# Substitutions in a nanobody directed at a Flavobacteriaceae monooxygenase

The starting design is a 120-residue nanobody that sits against helices and neighboring loops of its target, an antibiotic biosynthesis monooxygenase from Flavobacteriaceae. All structures and binding outcomes here come from a prediction model, not from measurement.

Target sequence: MIMEIMVKFELSAQENHIENIKVFFEKILQDTRDFDGCTGAQVSRSEQNPDKIVLIEYWESDTHFQKYLDWRKQTGDFNTLGSMLTTDPDIQIFELITTA

Starting design: QVQLQESGGGLVQAGGSLRLSCAASGSISSLDGTGWYRQAPGKQRELLASIFNNGDTLYADSVKDRFTISRDNAKNTVYLQINSLKPEDTAVYYCNSFTEKPSYTFKRYWGQGTQVTVSS

Backbone model:
Amino acid sequence: MIMEIMVKFELSAQENHIENIKVFFEKILQDTRDFDGCTGAQVSRSEQNPDKIVLIEYWESDTHFQKYLDWRKQTGDFNTLGSMLTTDPDIQIFELITTA
Amino acid sequence: QVQLQESGGGLVQAGGSLRLSCAASGSISSLDGTGWYRQAPGKQRELLASIFNNGDTLYADSVKDRFTISRDNAKNTVYLQINSLKPEDTAVYYCNSFTEKPSYTFKRYWGQGTQVTVSS
Repeated sequence: MIMEIMVKFELSAQENHIENIKVFFEKILQDTRDFDGCTGAQVSRSEQNPDKIVLIEYWESDTHFQKYLDWRKQTGDFNTLGSMLTTDPDIQIFELITTA
Repeated sequence: QVQLQESGGGLVQAGGSLRLSCAASGSISSLDGTGWYRQAPGKQRELLASIFNNGDTLYADSVKDRFTISRDNAKNTVYLQINSLKPEDTAVYYCNSFTEKPSYTFKRYWGQGTQVTVSS
């Protein structure tokens, strides 16, 4: 059985690039939502720690997510994001729990 | 392994210009991108501009009207043209190159820095 997943990216942004990160996600996030197997994507900024940004993505399977990541690496967008961070992204994958 | 060396800093009058150079010991076209940073005394290092392998560029809002990043792959060098300099631009300027590694991490290479001092 192929299980749906949620992927959480925790991002620590360089302070002088918060607006660049916002513009970046405005430009690319629709491509994420349109990618085969994506069922949602949202990016949010922590109110208490304004350098912290959380991206939540929903995928039909881990396989769909891994194909998407390979594509993002080839476009260079993942490298562009990485250049605006103080540390590497923290990426966690969760299996969606289905309730009746 | 990549080693980076900055040059082109110095003392300049306000309103002047400098071109900073970042020479690489390996091919810069094999890296995913190169950025210029600066650090003034008592301040955090800040990213000013980046140039990526595909040729795209990115600038901090504070400098986008005055600074231009460019690359010459034949010379293995990335440049930062810094125009209309102000005393608040006084800092050590660093170049940094990076490449993505497996597990979604980045290998980063730093130069030693070059001093830019802008007199009023």

Residues are numbered sequentially along each chain, not by an antibody scheme. The binder's CDR3 covers the target helix spanning Phe78 to Met84 and reaches the following loop at Asp88. CDR1 and CDR2 meet the same helix, while framework residues Glu46 and Leu47 hydrogen-bond to target Asn16. Each candidate is made from and compared with the template, the best design so far.

1. Phe52 to Trp in CDR2 is combined with Phe106 to Thr in CDR3. Phe52 rests on target Thr80 and Ser83, while Phe106 covers target Phe78, Asn79 and Gly82 and hydrogen-bonds through its backbone to Asp88. The pair is predicted to be deleterious and is dropped. The model cannot place this binder reliably; crowding at 52 or lost aromatic surface at 106 could be responsible.

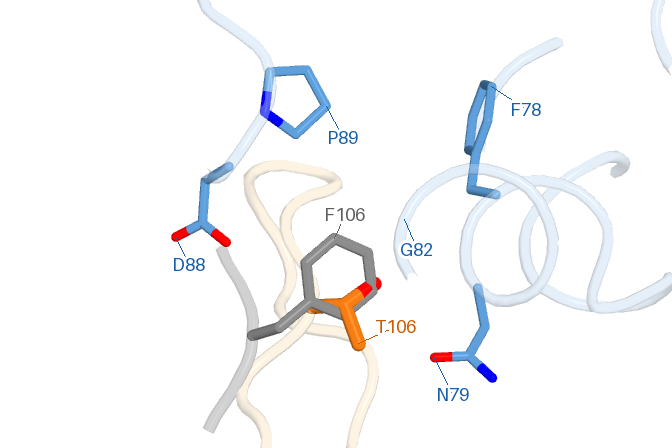
Phe106 to Thr, with the old side chain gray, the new one orange, and target residues including Phe78, Asn79 and Gly82 blue. Only one of the repeated predictions is pictured each time, with dashes for its possible hydrogen bonds; the discussion ignores those that don't recur across predictions.

2. Phe106 to Trp enlarges the ring lying on target Phe78, Asn79 and Gly82. Computed binding goes up, and this candidate becomes the template. Trp106 keeps the contacts with target Phe78, Gly82 and Asp88, reaches Pro89 and hydrogen-bonds to Asn79. The indole probably suits this site because it spans helix and loop while offering a hydrogen-bond donor.

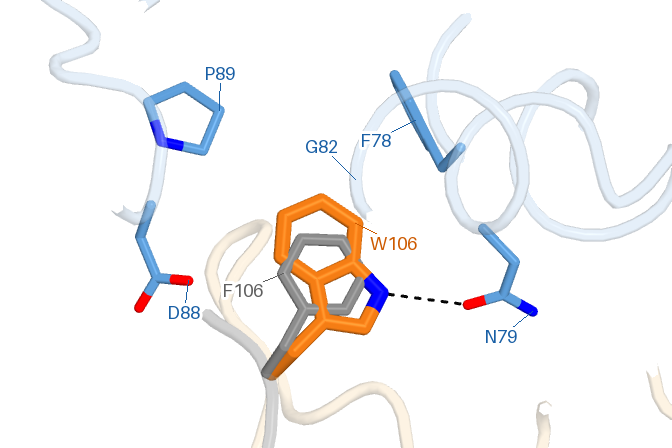
Phe106 to Trp among target Phe78, Asn79, Gly82, Asp88 and Pro89.

3. Arg108 to Asn shortens a CDR3 side chain that hydrogen-bonds to the backbone of target Gly82. The predicted effect is strongly negative, so Arg108 stays. No dependable binding arrangement emerges, perhaps because asparagine cannot reach that backbone.

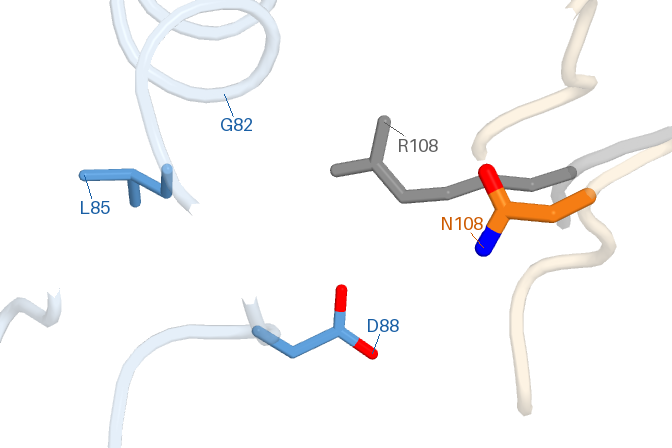
Arg108 to Asn, overlaid on the template pose near target Gly82, Leu85 and Asp88.

4. Glu100 to Ser and Arg108 to Met replace CDR3 residues that touch target Lys73 and Gly82, respectively. The candidate is less likely to bind, by the model, and is set aside. Its position on the target is uncertain. Methionine cannot donate arginine's hydrogen bond, although the shorter side chain at 100 may also matter.

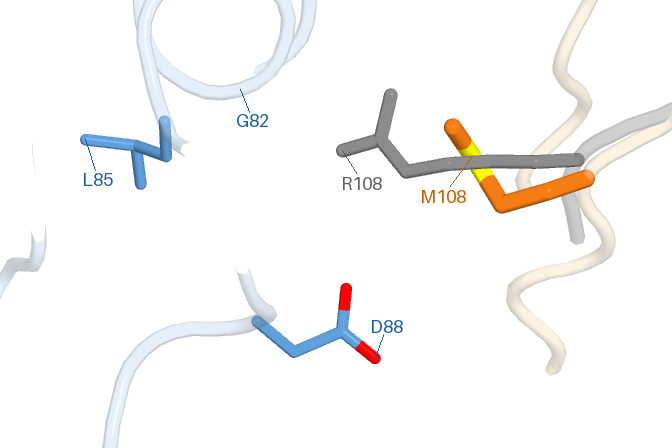
Arg108 to Met, overlaid on the template pose near target Gly82, Leu85 and Asp88.

5. Phe52 to Ser removes a ring that now lies against target Asn79, Thr80 and Ser83. Computed binding goes down sharply, and the template is unchanged. The model finds no convincing complex, which suggests that a small polar side chain covers too little of this helix face.

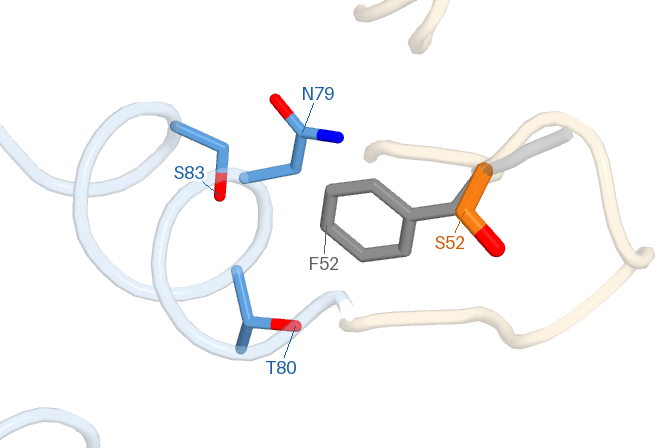
Phe52 to Ser, superimposed on the template beside target Asn79, Thr80 and Ser83.

6. Trp106 to Asn exchanges the indole contacting target Phe78, Asn79, Gly82 and Pro89 for a small amide. This is predicted to diminish binding greatly and is not kept. The binder has no reliable placement. Since asparagine can also donate a hydrogen bond, broad aromatic packing appears to be the main need here.

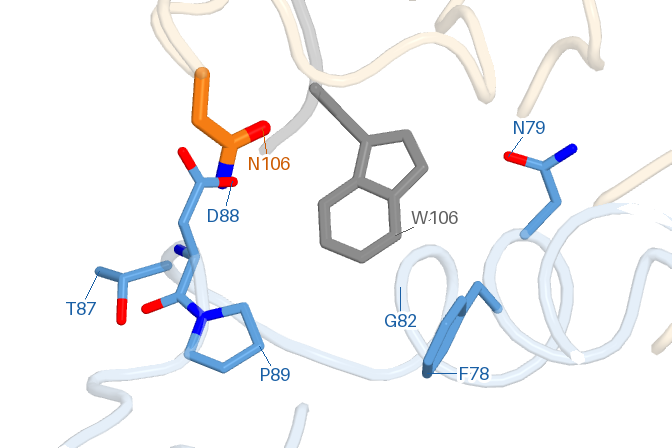
Trp106 to Asn, superimposed on the template beside target Phe78, Asn79, Gly82 and Pro89.

7. Arg108 to Glu reverses the charge of the side chain bonded to target Gly82. The substitution is predicted to be highly deleterious and is discarded. The complex is poorly defined. Glutamate cannot donate a hydrogen bond to a backbone carbonyl, and nearby target Asp88 may repel it.

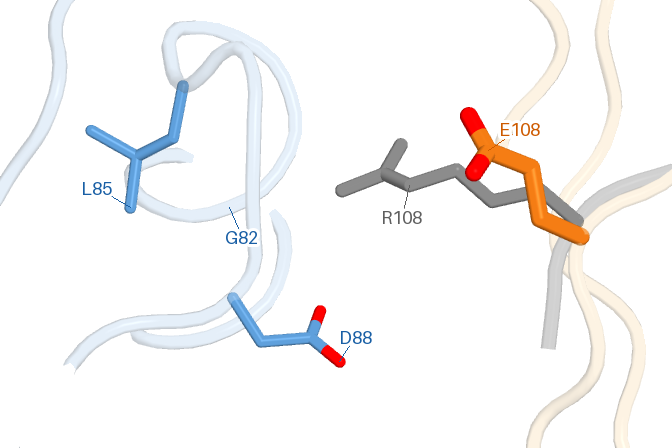
Arg108 to Glu, overlaid on the template pose near target Gly82, Leu85 and Asp88.

8. Leu58 to Gln alters a CDR2 residue nestled against target Asn20 and Met84. By the model, this candidate is much less likely to bind, so the template stands. No trustworthy pose results, plausibly because a polar amide is a poor partner for the nonpolar methionine.

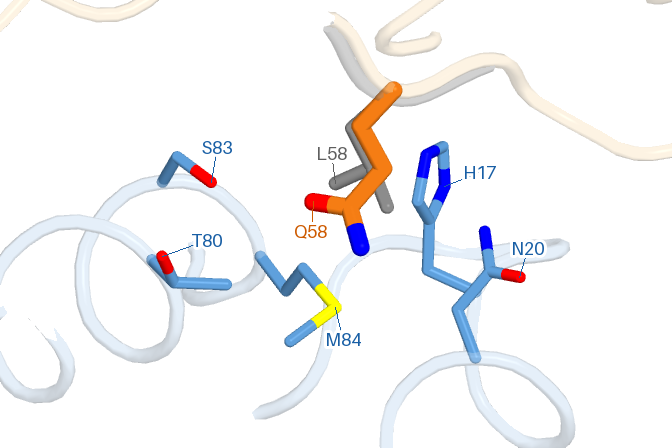
Leu58 to Gln, superimposed on the template near target His17, Asn20 and Met84.

9. Tyr104 to Phe and Thr105 to Ser trim adjacent CDR3 residues. Tyr104 lies against target Leu69, Phe78 and Ile91, and Thr105 against target Asp88. The predicted effect is positive, and both substitutions enter the template. The new residues keep the same partners, while binder Glu100 loses its packing against target Lys73. The contacts do not explain the gain; the nonpolar patch may prefer a ring without a hydroxyl, but neither substitution is tested alone.

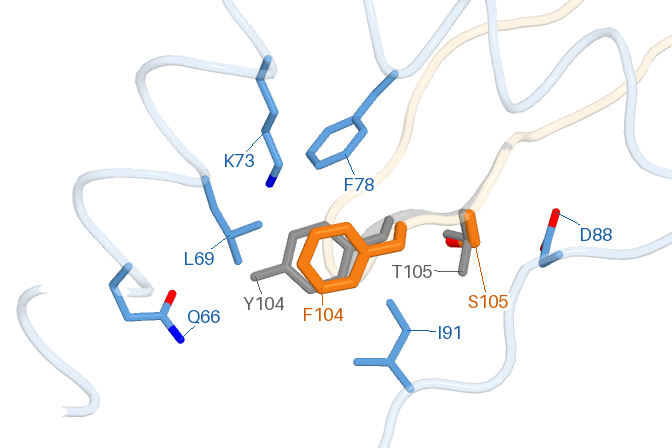
Tyr104 to Phe and Thr105 to Ser with target Leu69, Phe78, Asp88 and Ile91.

10. Asp32 to Glu lengthens a CDR1 side chain touching target Asn79. Computed binding goes down, and Asp32 is retained. Glu32 keeps the contact and even adds a hydrogen bond to the same residue, so the contacts leave the loss unexplained. The longer chain may cost more to hold in place.

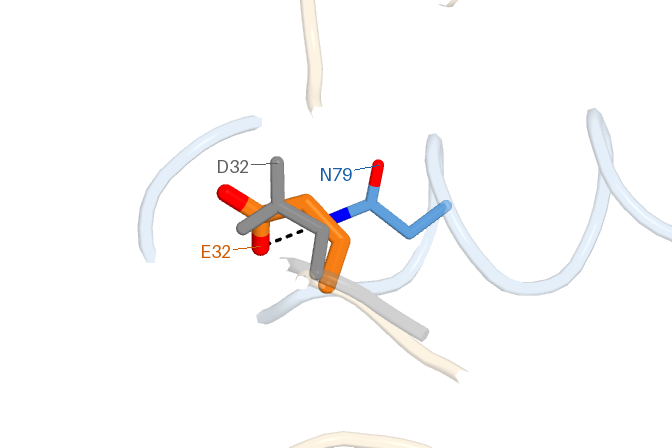
Asp32 to Glu beside target Asn79.

11. Glu100 to Thr changes a residue that now only grazes target Lys73, Phe78 and Asn79. It is predicted to diminish binding severely and is dropped. The model settles on no clear complex. Such faint contacts hardly account for this, though a short, beta-branched residue might distort CDR3.

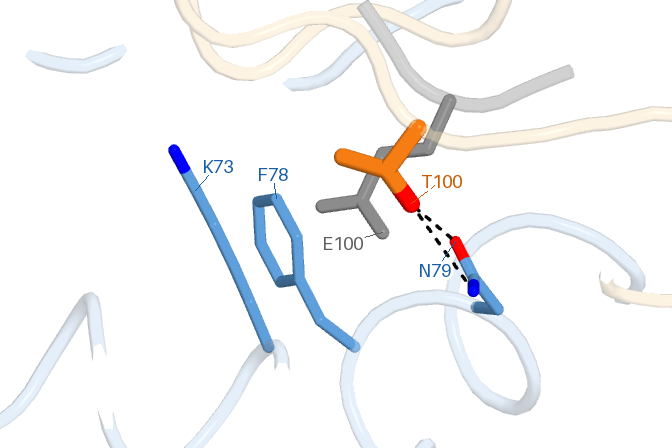
Glu100 to Thr near target Lys73, Phe78 and Asn79.

12. Phe52 to Leu, Asp56 to Leu and Leu58 to Ile are made together in CDR2. Phe52 touches target Asn79, Thr80 and Ser83, Asp56 has no consistent partner, and Leu58 touches target His17, Asn20 and Met84. The combination is predicted to boost binding and becomes the template. Leu52 and Leu56 both meet target Thr80, and Ile58 retains target Asn20 and Met84. Elsewhere, binder Leu47 and Phe98 gain contacts with target Gln14 and Ser83, respectively; binder Glu100 gains a hydrogen bond to target Asn79, and binder Glu46 loses its bond to target Asn16. Wider nonpolar coverage of the helix is a plausible cause, but no single substitution can be credited.

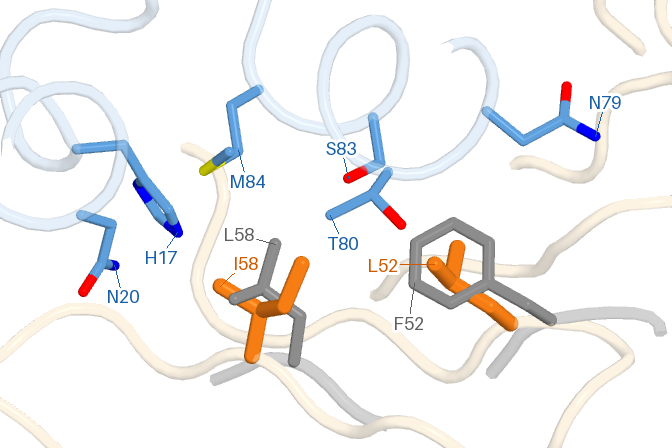
Leu58 to Ile and Phe52 to Leu with target Asn20, Thr80, Ser83 and Met84.

13. Ser105 to Pro replaces the residue resting on target Asp88. The predicted effect is large and negative, so Ser105 remains. The binder's placement becomes doubtful. Proline restricts the backbone and may misalign the flanking Phe104 and Trp106.

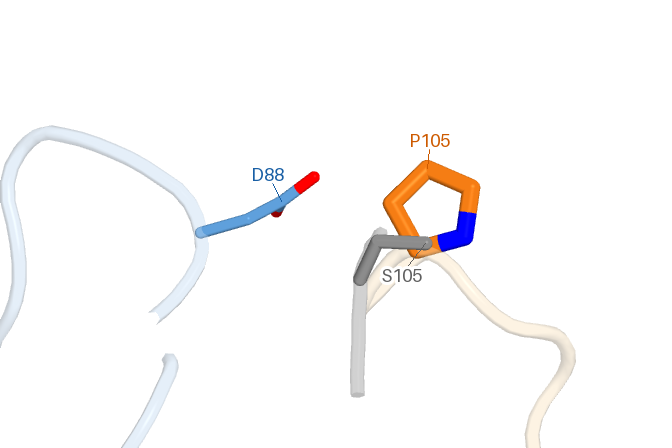
Ser105 to Pro beside target Asp88.

14. Phe98 to Met is paired with Glu100 to Gln in CDR3. Phe98 leans on target Asn79 and Ser83, while Glu100 touches target Lys73 and hydrogen-bonds to Asn79. Computed binding falls steeply, and the pair is not kept. The binder shifts: Met98 touches only target Asn79, and Gln100 has no lasting contact. Binder Asp32 and Leu47 also lose contacts, although Trp106 gains packing against target Asp88. Either substitution could be behind the movement.

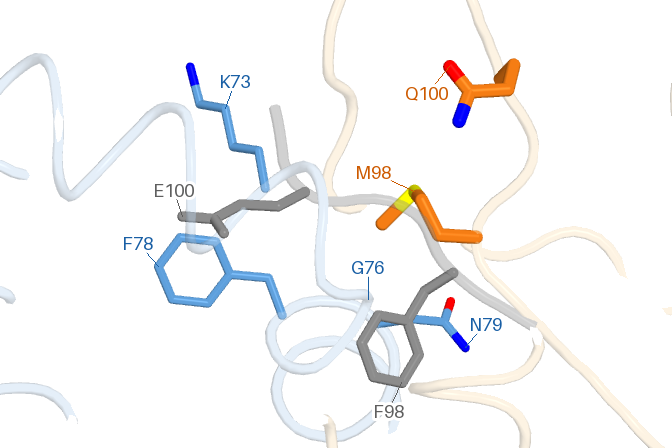
Phe98 to Met and Glu100 to Gln near target Lys73, Phe78 and Asn79, with the template laid onto the candidate's pose.

15. Glu100 to Gln alone removes the charge from the side chain contacting target Lys73 and Asn79. It is predicted to be roughly neutral, and the template keeps Glu100. Gln100 touches both residues without the hydrogen bond. Given the threonine result, length and shape seem to matter more here than charge.

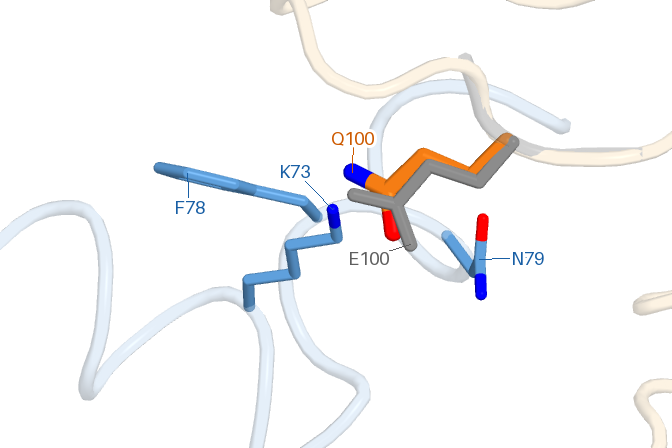
Glu100 to Gln near target Lys73, Phe78 and Asn79.

16. Phe98 to Met alone replaces the ring on target Asn79 and Ser83. The candidate is far less likely to bind, by the model, and Phe98 stays. No reliable complex is found. This substitution is probably enough to explain candidate 14, with a rigid ring bracing the interface in a way flexible methionine cannot.

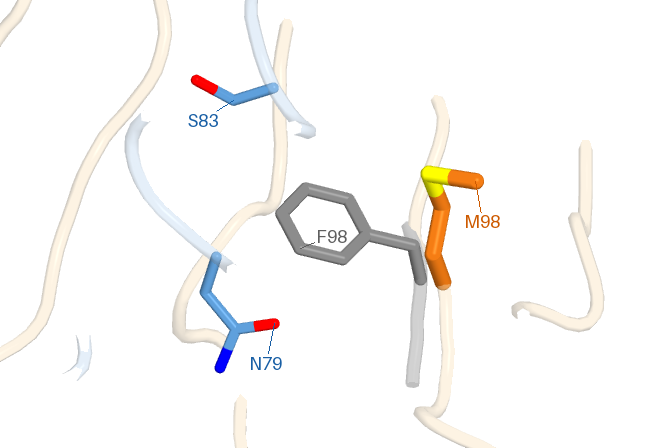
Phe98 to Met, overlaid on the template pose beside target Asn79 and Ser83.

17. Thr99 to Lys accompanies Glu100 to Gln. Thr99 has no regular contact with the target, whereas Glu100 meets target Lys73 and Asn79. Computed binding is essentially unchanged, and neither substitution is adopted. Lys99 also finds no partner, Gln100 only brushes the target, and the backbone of binder Pro102 gains a hydrogen bond to target Lys73. Position 99 probably tolerates lysine because it lies outside the contact surface.

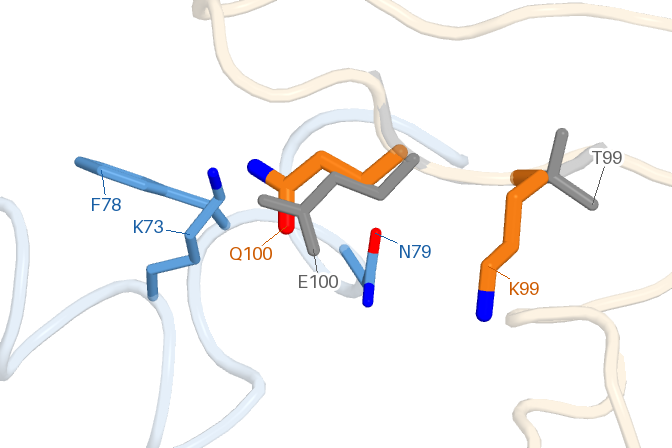
Glu100 to Gln and Thr99 to Lys with target Lys73, Phe78 and Asn79.

The best design overall is candidate 12, which carries Phe52 to Leu, Asp56 to Leu, Leu58 to Ile, Tyr104 to Phe, Thr105 to Ser and Phe106 to Trp. It is predicted to bind far better than the starting design, and its interface is modelled with confidence.

Final design: QVQLQESGGGLVQAGGSLRLSCAASGSISSLDGTGWYRQAPGKQRELLASILNNGLTIYADSVKDRFTISRDNAKNTVYLQINSLKPEDTAVYYCNSFTEKPSFSWKRYWGQGTQVTVSS

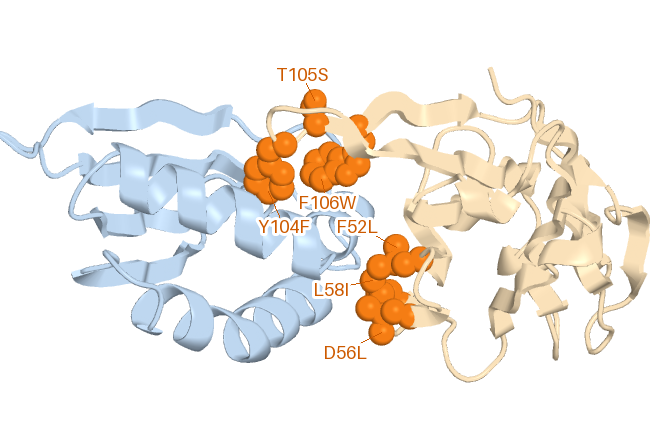
The final complex, with the target pale blue, the binder pale orange and side chains that differ from the start as orange spheres.

The predictions favor a binder that covers the target helix from Phe78 to Met84 with aromatic and aliphatic side chains. In CDR3, they favor Trp106 bridging that helix and target Pro89, Phe98 against target Asn79 and Ser83, and Arg108 as a long donor to the backbone of target Gly82. Phe104, introduced together with Ser105, ends up on a nonpolar patch formed by target Phe9, Phe78, Pro89 and Ile91. In CDR2, the favored set is Leu52 and Leu56 around target Thr80, with Ile58 on target Met84. Beside target Asn79, binder position 32 does better with aspartate than glutamate, and position 100 accepts glutamate or glutamine.

The predictions argue against small polar residues at binder positions 52 and 106, glutamine at 58, methionine at 98, threonine at 100, proline at 105, and short or acidic replacements for Arg108.